The target was an HPr domain-containing protein from Bacillaceae.

Target sequence: MDNKLTFQLKVESQLRIDQVIKINQLSKSYDGKISLLTKNNSIINTANLPSLITYLLTVKNGHVLNINIEGPFPQLKQYDLEQICSSAVVRKSHPALQPAMKVKIQ

Starting nanobody, numbered sequentially along the chain: ELQLVESGGGLVQAGGSLTVSCAASGFTISNSIMHWSRQAPGKERELVATIFPNGRTFYADTVKGRFTISRDNAKNTLYLQMNSLKPEDTAMYYCARIEEGPETKEYWGQGTQVTVSG

Modelled complex:
């Protein structure tokens, strides 16, 4: 299991504040770090809610988020992020991800 | 108990100005992340402006330079001054509080309608 994963996520529409809050909650509960790399080469820790809100206010339709995950089971966090950003309804399964028994809380 | 009550919405001509207000009770607005969001008919709710406890403000690109978020700490009231209004600014405007903690929580008012004609 890799401790690091970098991927891109295309944002179809401006993220709603409830989605931003869910991303923040996911990051705070994760025993690792979920970061966004901005176009200006800044790194935003998604556990920092003020920074996350500020950045996501500037995201437009069709914008690509560059995401870095460092910690246990990063593919599971990728799946969680994709679900949050696509809506409350699961829109696709991620072919590289399989559900796994939860090993760590927090 | 926590309350957020928006007011000041109405009908305004394109190019005009309007200020909406949010009276807060049950908490101190200067200690919270506060924001305005809006929802137009048939569209998703979008974040418009945010003010942080330290007084810094941030705006969506669609309103930057036209809208100003502010607060009056003595009245415990949040404001959104809207200038150079466009028909696409027509929406229900919501005041909201984000409470950070072990579980981040969000509280919303009932909204105030802003309608821009022309």
């Amino acid at each position: 299991m890799d401790n690091k994963l970098t991927f891109q996520l295309k944002v179809e529409s401006q993220l709603r504040i409830d989605q931003v809050i869910k991303i923040n909650q996911l990051s705070k509960s994760y025993d690792g770090k979920i970061s966004l790399l901005t176009k200006n080469n800044s790194i935003i820790n998604t556990a920092n809610l003020p920074s996350l809100i500020t950045y996501l206010l500037t995201v437009k339709n069709g914008h690509v988020l560059n995401i870095n995950i460092e910690g246990p089971f990063p593919q599971l966090k990728q799946y969680d992020l994709e679900q949050i950003c696509s809506s409350a309804v699961v829109r696709k399964s991620h072919p590289a991800l399989q559900p796994a028994m939860k090993v760590k809380i927090q | 108990e926590l309350q957020l009550v928006e007011s000041g919405g109405g009908l305004v001509q394109a190019g005009g100005s309007l200020t909406v207000s949010c009276a807060a009770s049950g908490f101190t607005i200067s200690n919270s992340i506060m924001h305005w969001s809006r929802q137009a008919p048939g569209k998703e709710r979008e974040l418009v402006a945010t003010i942080f406890p330290n007084g810094r403000t941030f705006y969506a690109d669609t309103v930057k330079g036209r809208f100003t978020i502010s607060r009056d700490n003595a009245k415990n009231t949040l404001y959104l001054q809207m200038n150079s209004l466009k028909p696409e600014d027509t929406a229900m405007y919501y005041c909201a509080r984000i409470e950070e903690g072990p579980e981040t929580k969000e509280y919303w008012g009932q909204g105030t309608q802003v309608t821009v004609s022309g």

Nothing was measured in a laboratory: every structure and every outcome was a computer prediction.

## Trial 1: I33K/F52L

The binder's I33, in CDR1, lay against target L49 and I53, while F52, in CDR2, covered target P50 and I53. The I33K/F52L variant showed reduced predicted binding and was set aside. It could not be placed reliably on the target. A charged lysine beside this hydrophobic patch, the loss of the aromatic ring, or both may have been responsible.

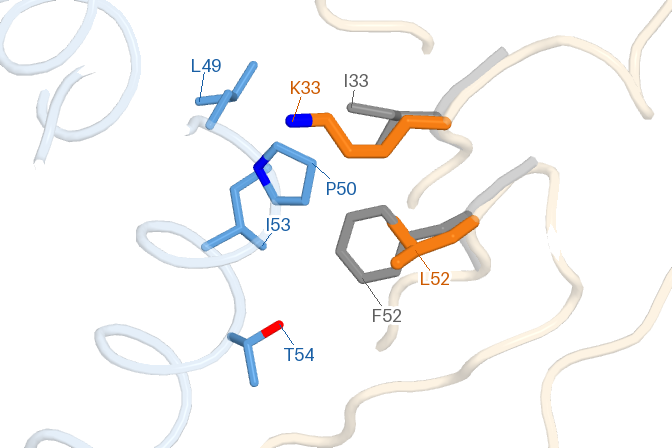
I33K/F52L is overlaid on the parent pose, with old side chains gray, new ones orange, and target L49, P50, I53 and T54 blue. Dashes in these pictures mark polar contacts in a single prediction; only those that persist from model to model count as bonds in the text.

## Trial 2: T50E/Y59F

In CDR2, T50 only grazed target I53 and L57, and Y59 had no consistent partner. Under T50E/Y59F, modelled binding was worse, and the parent sequence stayed. No dependable complex emerged. Burying a glutamate near nonpolar residues could have been costly, although its effect was not separated from the loss of the tyrosine hydroxyl.

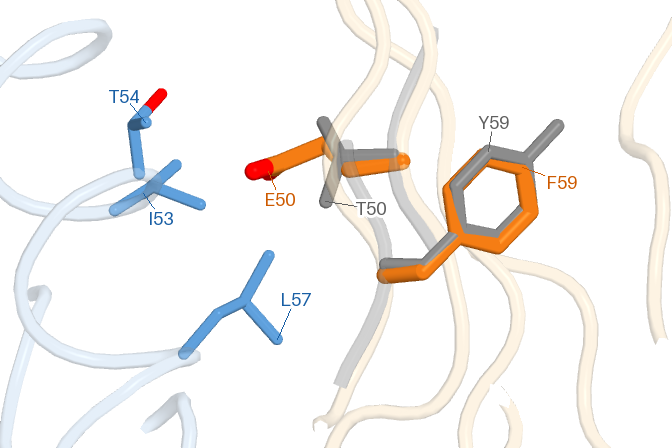
T50E/Y59F is overlaid on the parent pose near target I53, T54 and L57.

## Trial 3: I33L/I98D

Two binder isoleucines were replaced: I33, which touched target L49 and I53, and I98 in CDR3, which touched target I17 and I21. Predicted binding after I33L/I98D was reduced, and the pair was dropped. The binding geometry was uncertain. Aspartate seemed a poor partner for two isoleucines, but the altered branching at position 33 may also have mattered.

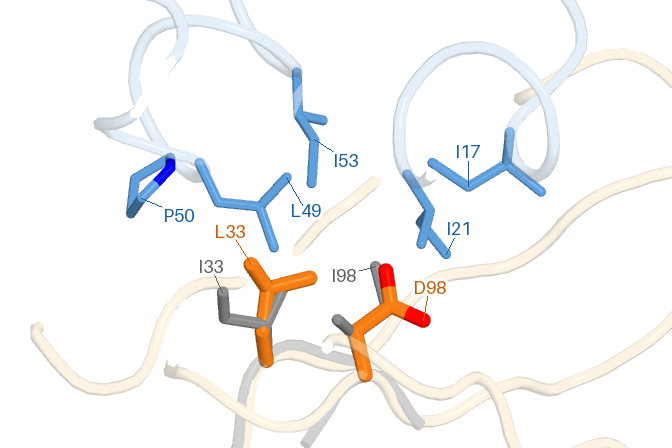
I33L/I98D is overlaid on the parent pose beside target I17, I21, L49 and I53.

## Trial 4: I33V/F52T

Smaller side chains replaced I33 and F52, which together covered target L49, P50 and I53. After I33V/F52T, the binder was predicted to bind more loosely, so neither mutation was kept. It had no well-defined position on the target. Valine and threonine probably covered too little of the hydrophobic patch between them.

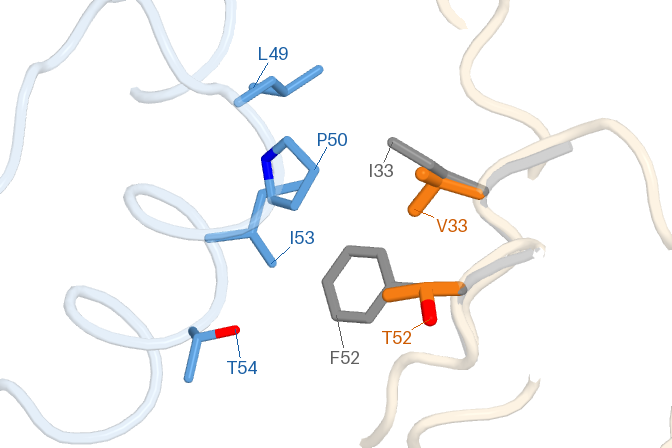
I33V/F52T is overlaid on the parent pose beside target L49, P50, I53 and T54.

## Trial 5: Y59I/T104Y

The binder's Y59 made no regular contact, whereas T104, in CDR3, rested on target I21, hydrogen-bonded to N24 and K28, and made a backbone hydrogen bond with Q25. The Y59I/T104Y variant was expected to lose affinity and was discarded. Its contacts could not be assigned. Tyrosine may have been too bulky for the threonine's site, though Y59I could have contributed.

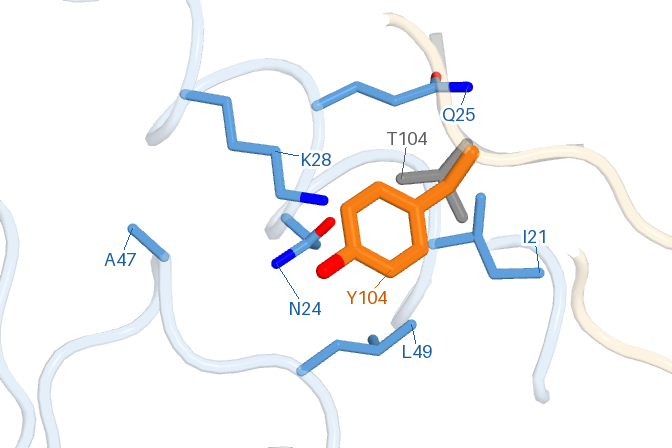
T104Y is overlaid on the parent pose among target I21, N24, Q25 and K28.

## Trial 6: E100D/E106L

Two CDR3 glutamates were changed: E100, which leaned on target L49, and E106, which leaned on target I21. E100D/E106L was a large predicted improvement and became the parent sequence.

The binder shifted on the target. D100 kept the L49 contact and formed a salt bridge with target K28, L106 packed against target D18 and I21, and framework L47 gained contact with target R16. The shorter acid probably presented its charge better to the lysine, while leucine offered I21 a nonpolar partner and removed a negative charge near D18. The trial did not apportion the gain between the two mutations.

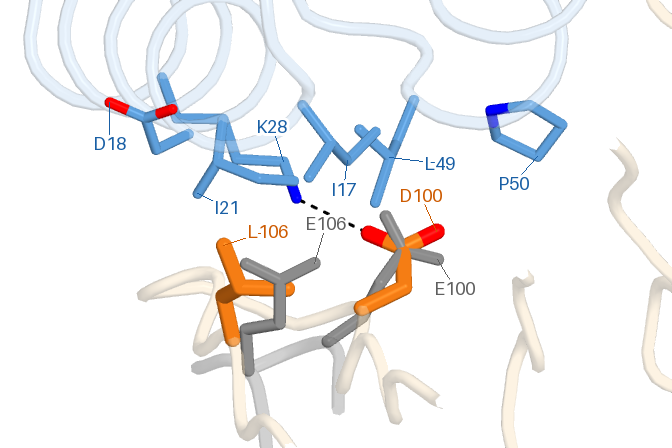
E100D/E106L is shown with target I17, D18, I21, K28 and L49.

## Trial 7: T50V/D100Q

In the new parent sequence, T50 rested on target I53, and D100 engaged target K28 and L49. The T50V/D100Q variant showed greatly reduced predicted binding and was not kept.

Q100 still touched L49 but made no salt bridge, and V50 only brushed target I53 and L57. Elsewhere, binder L47 lost target R16 and I17, and L106 lost target D18. Removing the charge was a plausible cause of this loosening, although T50V may have shared in it.

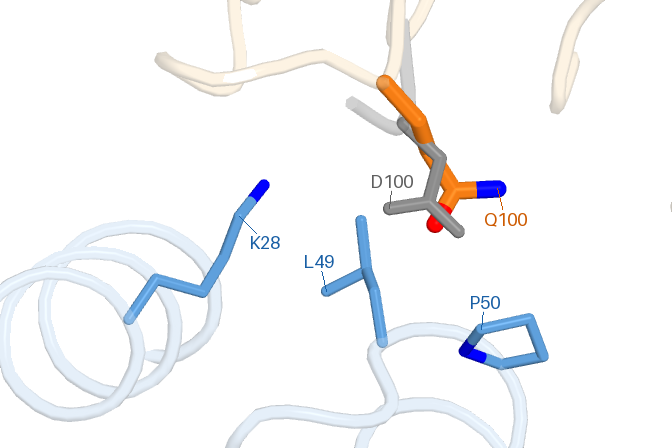
D100Q is shown with target K28, L49 and P50.

## Trial 8: D100L

Here D100, the partner of target K28 and L49, was mutated alone. Under D100L, computed binding was far worse, and aspartate was retained. No reliable arrangement of the two proteins was found. Leucine could in principle suit L49, but nonpolar contact apparently could not replace the pairing with K28.

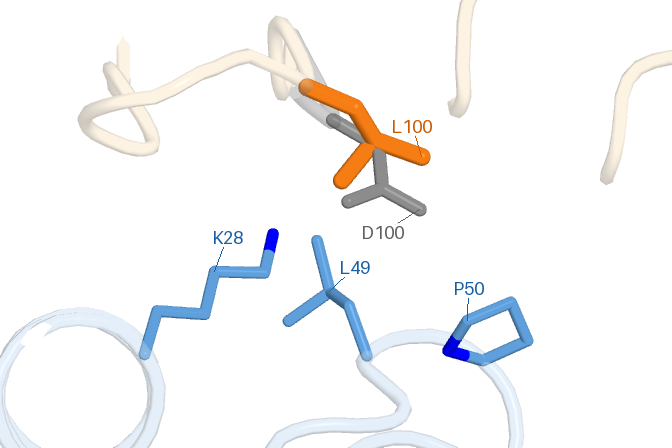
D100L is overlaid on the parent pose beside target K28, L49 and P50.

## Trial 9: L106F

An aromatic ring replaced the binder's L106, which lay against target D18 and I21. Predicted binding after L106F was sharply reduced, so leucine stayed. The variant could not be positioned with confidence. Since both residues are hydrophobic, the result suggested that size and shape mattered against this helix.

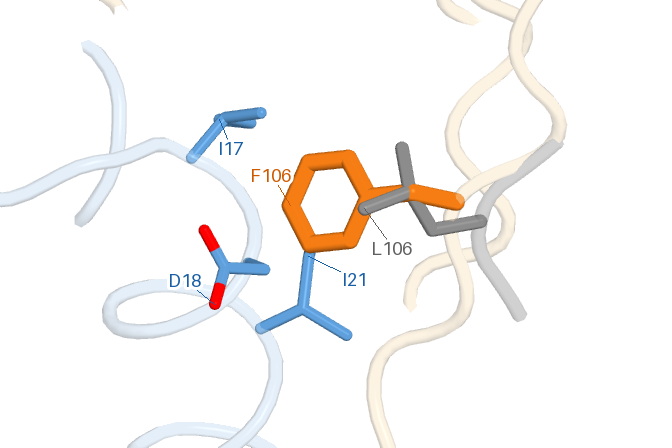
L106F is overlaid on the parent pose beside target I17, D18 and I21.

## Trial 10: I98L/T104Q

The binder's I98 touched target I17 and I21, and T104 touched I21 while bonding to N24, Q25 and K28. After I98L/T104Q, the binder was expected to bind much more loosely, and both mutations were dropped. There was no trustworthy structure to inspect. Each mutation preserved polarity but removed a branch next to the backbone, so a poorer fit at either site was a possible explanation.

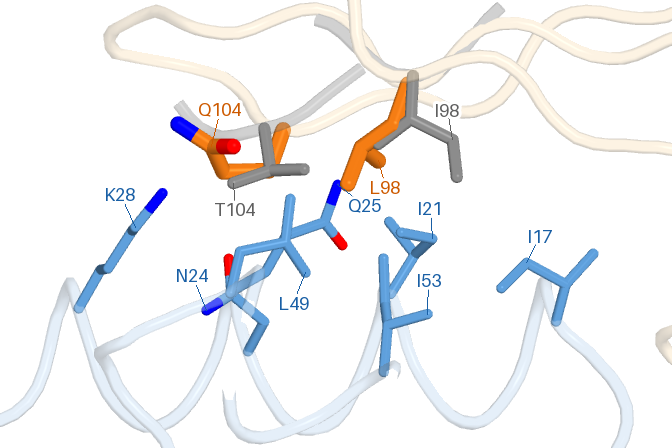
I98L/T104Q is overlaid on the parent pose near target I17, I21, N24, Q25 and K28.

## Trial 11: P102D

P102, in CDR3, made only glancing contact with target K28. The P102D variant was predicted to keep about the affinity of the parent sequence and did not replace it. Aspartate likewise only skimmed K28, forming no salt bridge, and binder L47 lost its contact with target R16. The side chain was probably too peripheral for its charge to help.

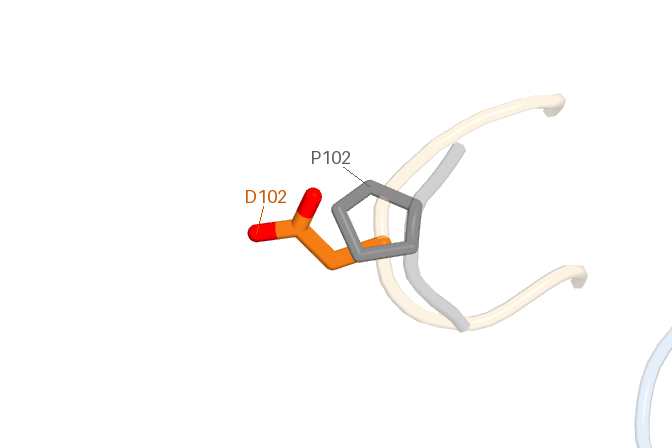
P102D is shown with the parent binder overlaid on the variant's pose and no target residue near enough to draw.

## Trial 12: T104D

A charged residue replaced the binder's T104, which met target I21, N24, Q25 and K28. T104D was a large predicted regression from the parent sequence and was rejected. The complex was poorly defined. Although K28 offered a positive charge nearby, stripping water from a carboxylate beside I21 may have cost more than any pairing could return.

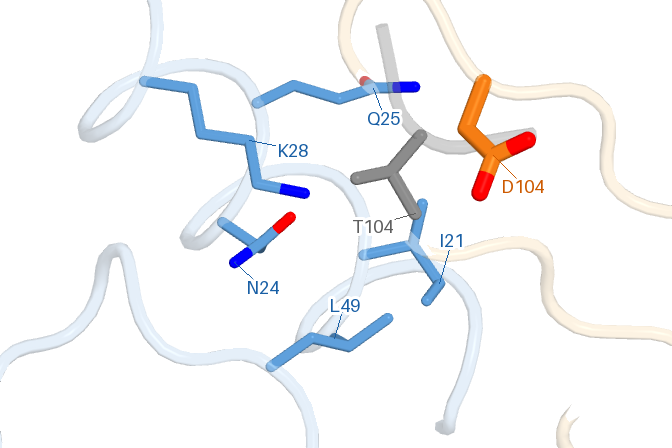
T104D is overlaid on the parent pose among target I21, N24, Q25, K28 and L49.

## Trial 13: D100N

The binder's D100, salt-bridged to target K28 and touching L49, became its neutral amide counterpart. The D100N variant showed much weaker predicted binding and was set aside. The binder adopted a different pose, in which N100 touched target L76 and hydrogen-bonded to K77 and D80. Because asparagine is nearly the same size as aspartate, the result pointed to the charge as an anchor at the original site.

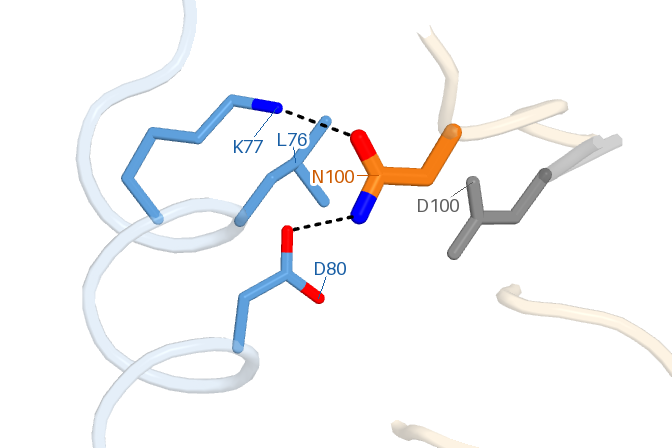
D100N is shown near target L76, K77 and D80, with the parent binder overlaid on the variant's pose.

## Trial 14: D100I

A branched hydrophobic residue next replaced D100 beside target K28 and L49. Under D100I, modelled binding was far worse, and the parent sequence was unchanged. I100 made no persistent contact, even with L49. As with leucine, the salt bridge appeared to have been given up for nothing in return.

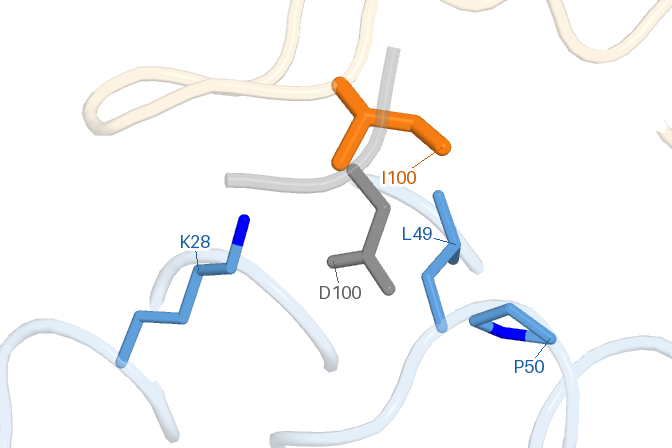
D100I is shown with target K28, L49 and P50.

## Trial 15: I98Y/T104F

Aromatic residues replaced I98, which lay on target I17 and I21, and T104, which met target I21, N24, Q25 and K28. Predicted binding after I98Y/T104F was greatly reduced, and neither mutation was carried forward. No clear binding mode emerged. Both positions faced I21, where there was probably too little room for one or both rings.

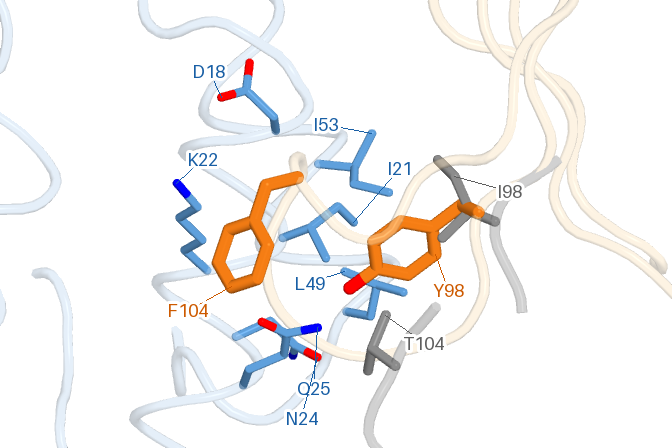
I98Y/T104F is overlaid on the parent pose near target I21, N24, Q25, L49 and I53.

## Trial 16: T104V

This mutation exchanged a hydroxyl for a methyl group at T104, which touched target I21, hydrogen-bonded to N24 and K28, and made a backbone bond with Q25. After T104V, the binder was predicted to bind tighter, and the variant became the parent sequence.

The pose shifted. V104 gave up the bonds to N24 and K28, kept the backbone bond, and nestled against target I21, Q25 and L49. Binder P102 gained a backbone hydrogen bond with Q25 and L106 reached target V103, while L47 lost target R16. The site seemed to reward a compact, branched, nonpolar shape, which would also fit the losses in variants carrying tyrosine, phenylalanine, glutamine or aspartate there.

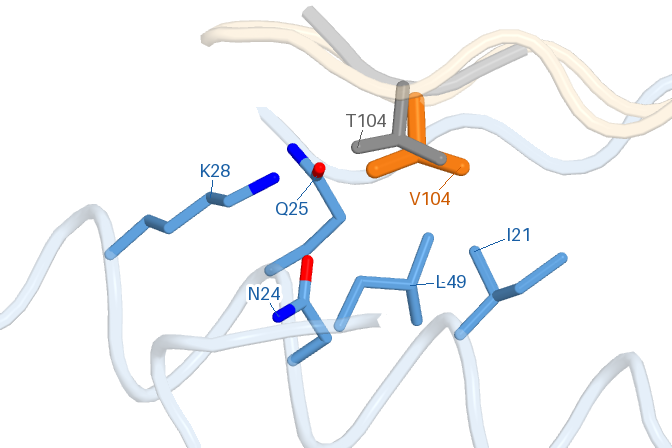
T104V is shown among target I21, N24, Q25, K28 and L49, with the parent binder overlaid on the variant's pose.

## Trial 17: F58V/Y59W

In CDR2, F58 lay against target T54, and Y59 now lightly touched target L57 and T58. F58V/Y59W was a predicted improvement on the parent sequence, and both mutations were kept.

V58 maintained the T54 contact, and W59 still only grazed L57 and T58. Binder R56 gained a hydrogen bond to T54, while L106 lost target V103. The smaller valine may have made room for the arginine, but the contacts did not clearly explain the gain, and neither mutation was tested alone.

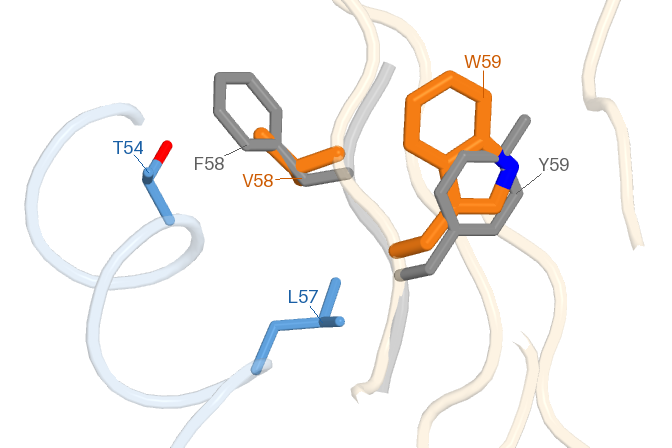
F58V/Y59W is shown with target T54 and L57.

## The resulting design

The best design carried F58V/Y59W/E100D/T104V/E106L. It had a confidently modelled interface and was predicted to bind far better than the starting nanobody.

Final sequence: ELQLVESGGGLVQAGGSLTVSCAASGFTISNSIMHWSRQAPGKERELVATIFPNGRTVWADTVKGRFTISRDNAKNTLYLQMNSLKPEDTAMYYCARIEDGPEVKLYWGQGTQVTVSG

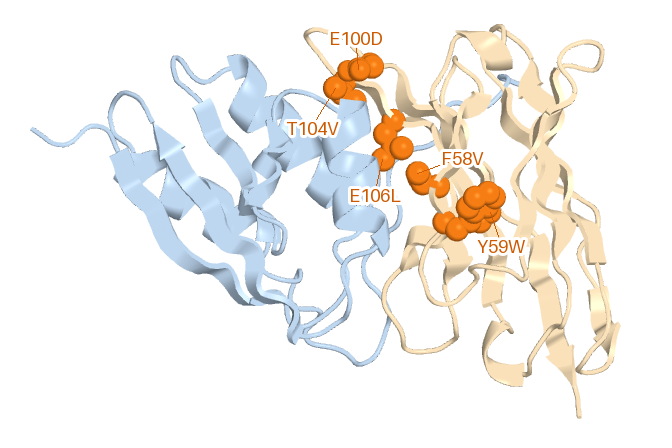
The final complex is shown with the target pale blue, the binder pale orange, and side chains that differ from the start as orange spheres.

## What the predictions favored

The predictions favored close-fitting nonpolar side chains on the target's helices, supported by a well-placed charge. In CDR3, I98, V104 and L106 surrounded target I21, with I98 and L106 also reaching I17. Aspartate at binder position 100 paired with target K28, and every neutral replacement tried gave much weaker predicted binding.

Binder I33, T50 and F52 covered the patch formed by target L49, P50 and I53. Variants altering these three positions or I98 all fared worse, although each was a double mutant. Beside target T54, the favored combination was V58 with W59, while R56 supplied a hydrogen bond. Framework E44 paired with target R16, and binder H35, L47 and W108 lay against target I17, but these four residues were never varied.

The predictions argued against removing the charge at binder position 100, placing an acid at 104, or enlarging 106 to phenylalanine. Less directly, they disfavored charges at 33, 50 and 98, smaller residues at 52, and aromatic rings at 98 and 104.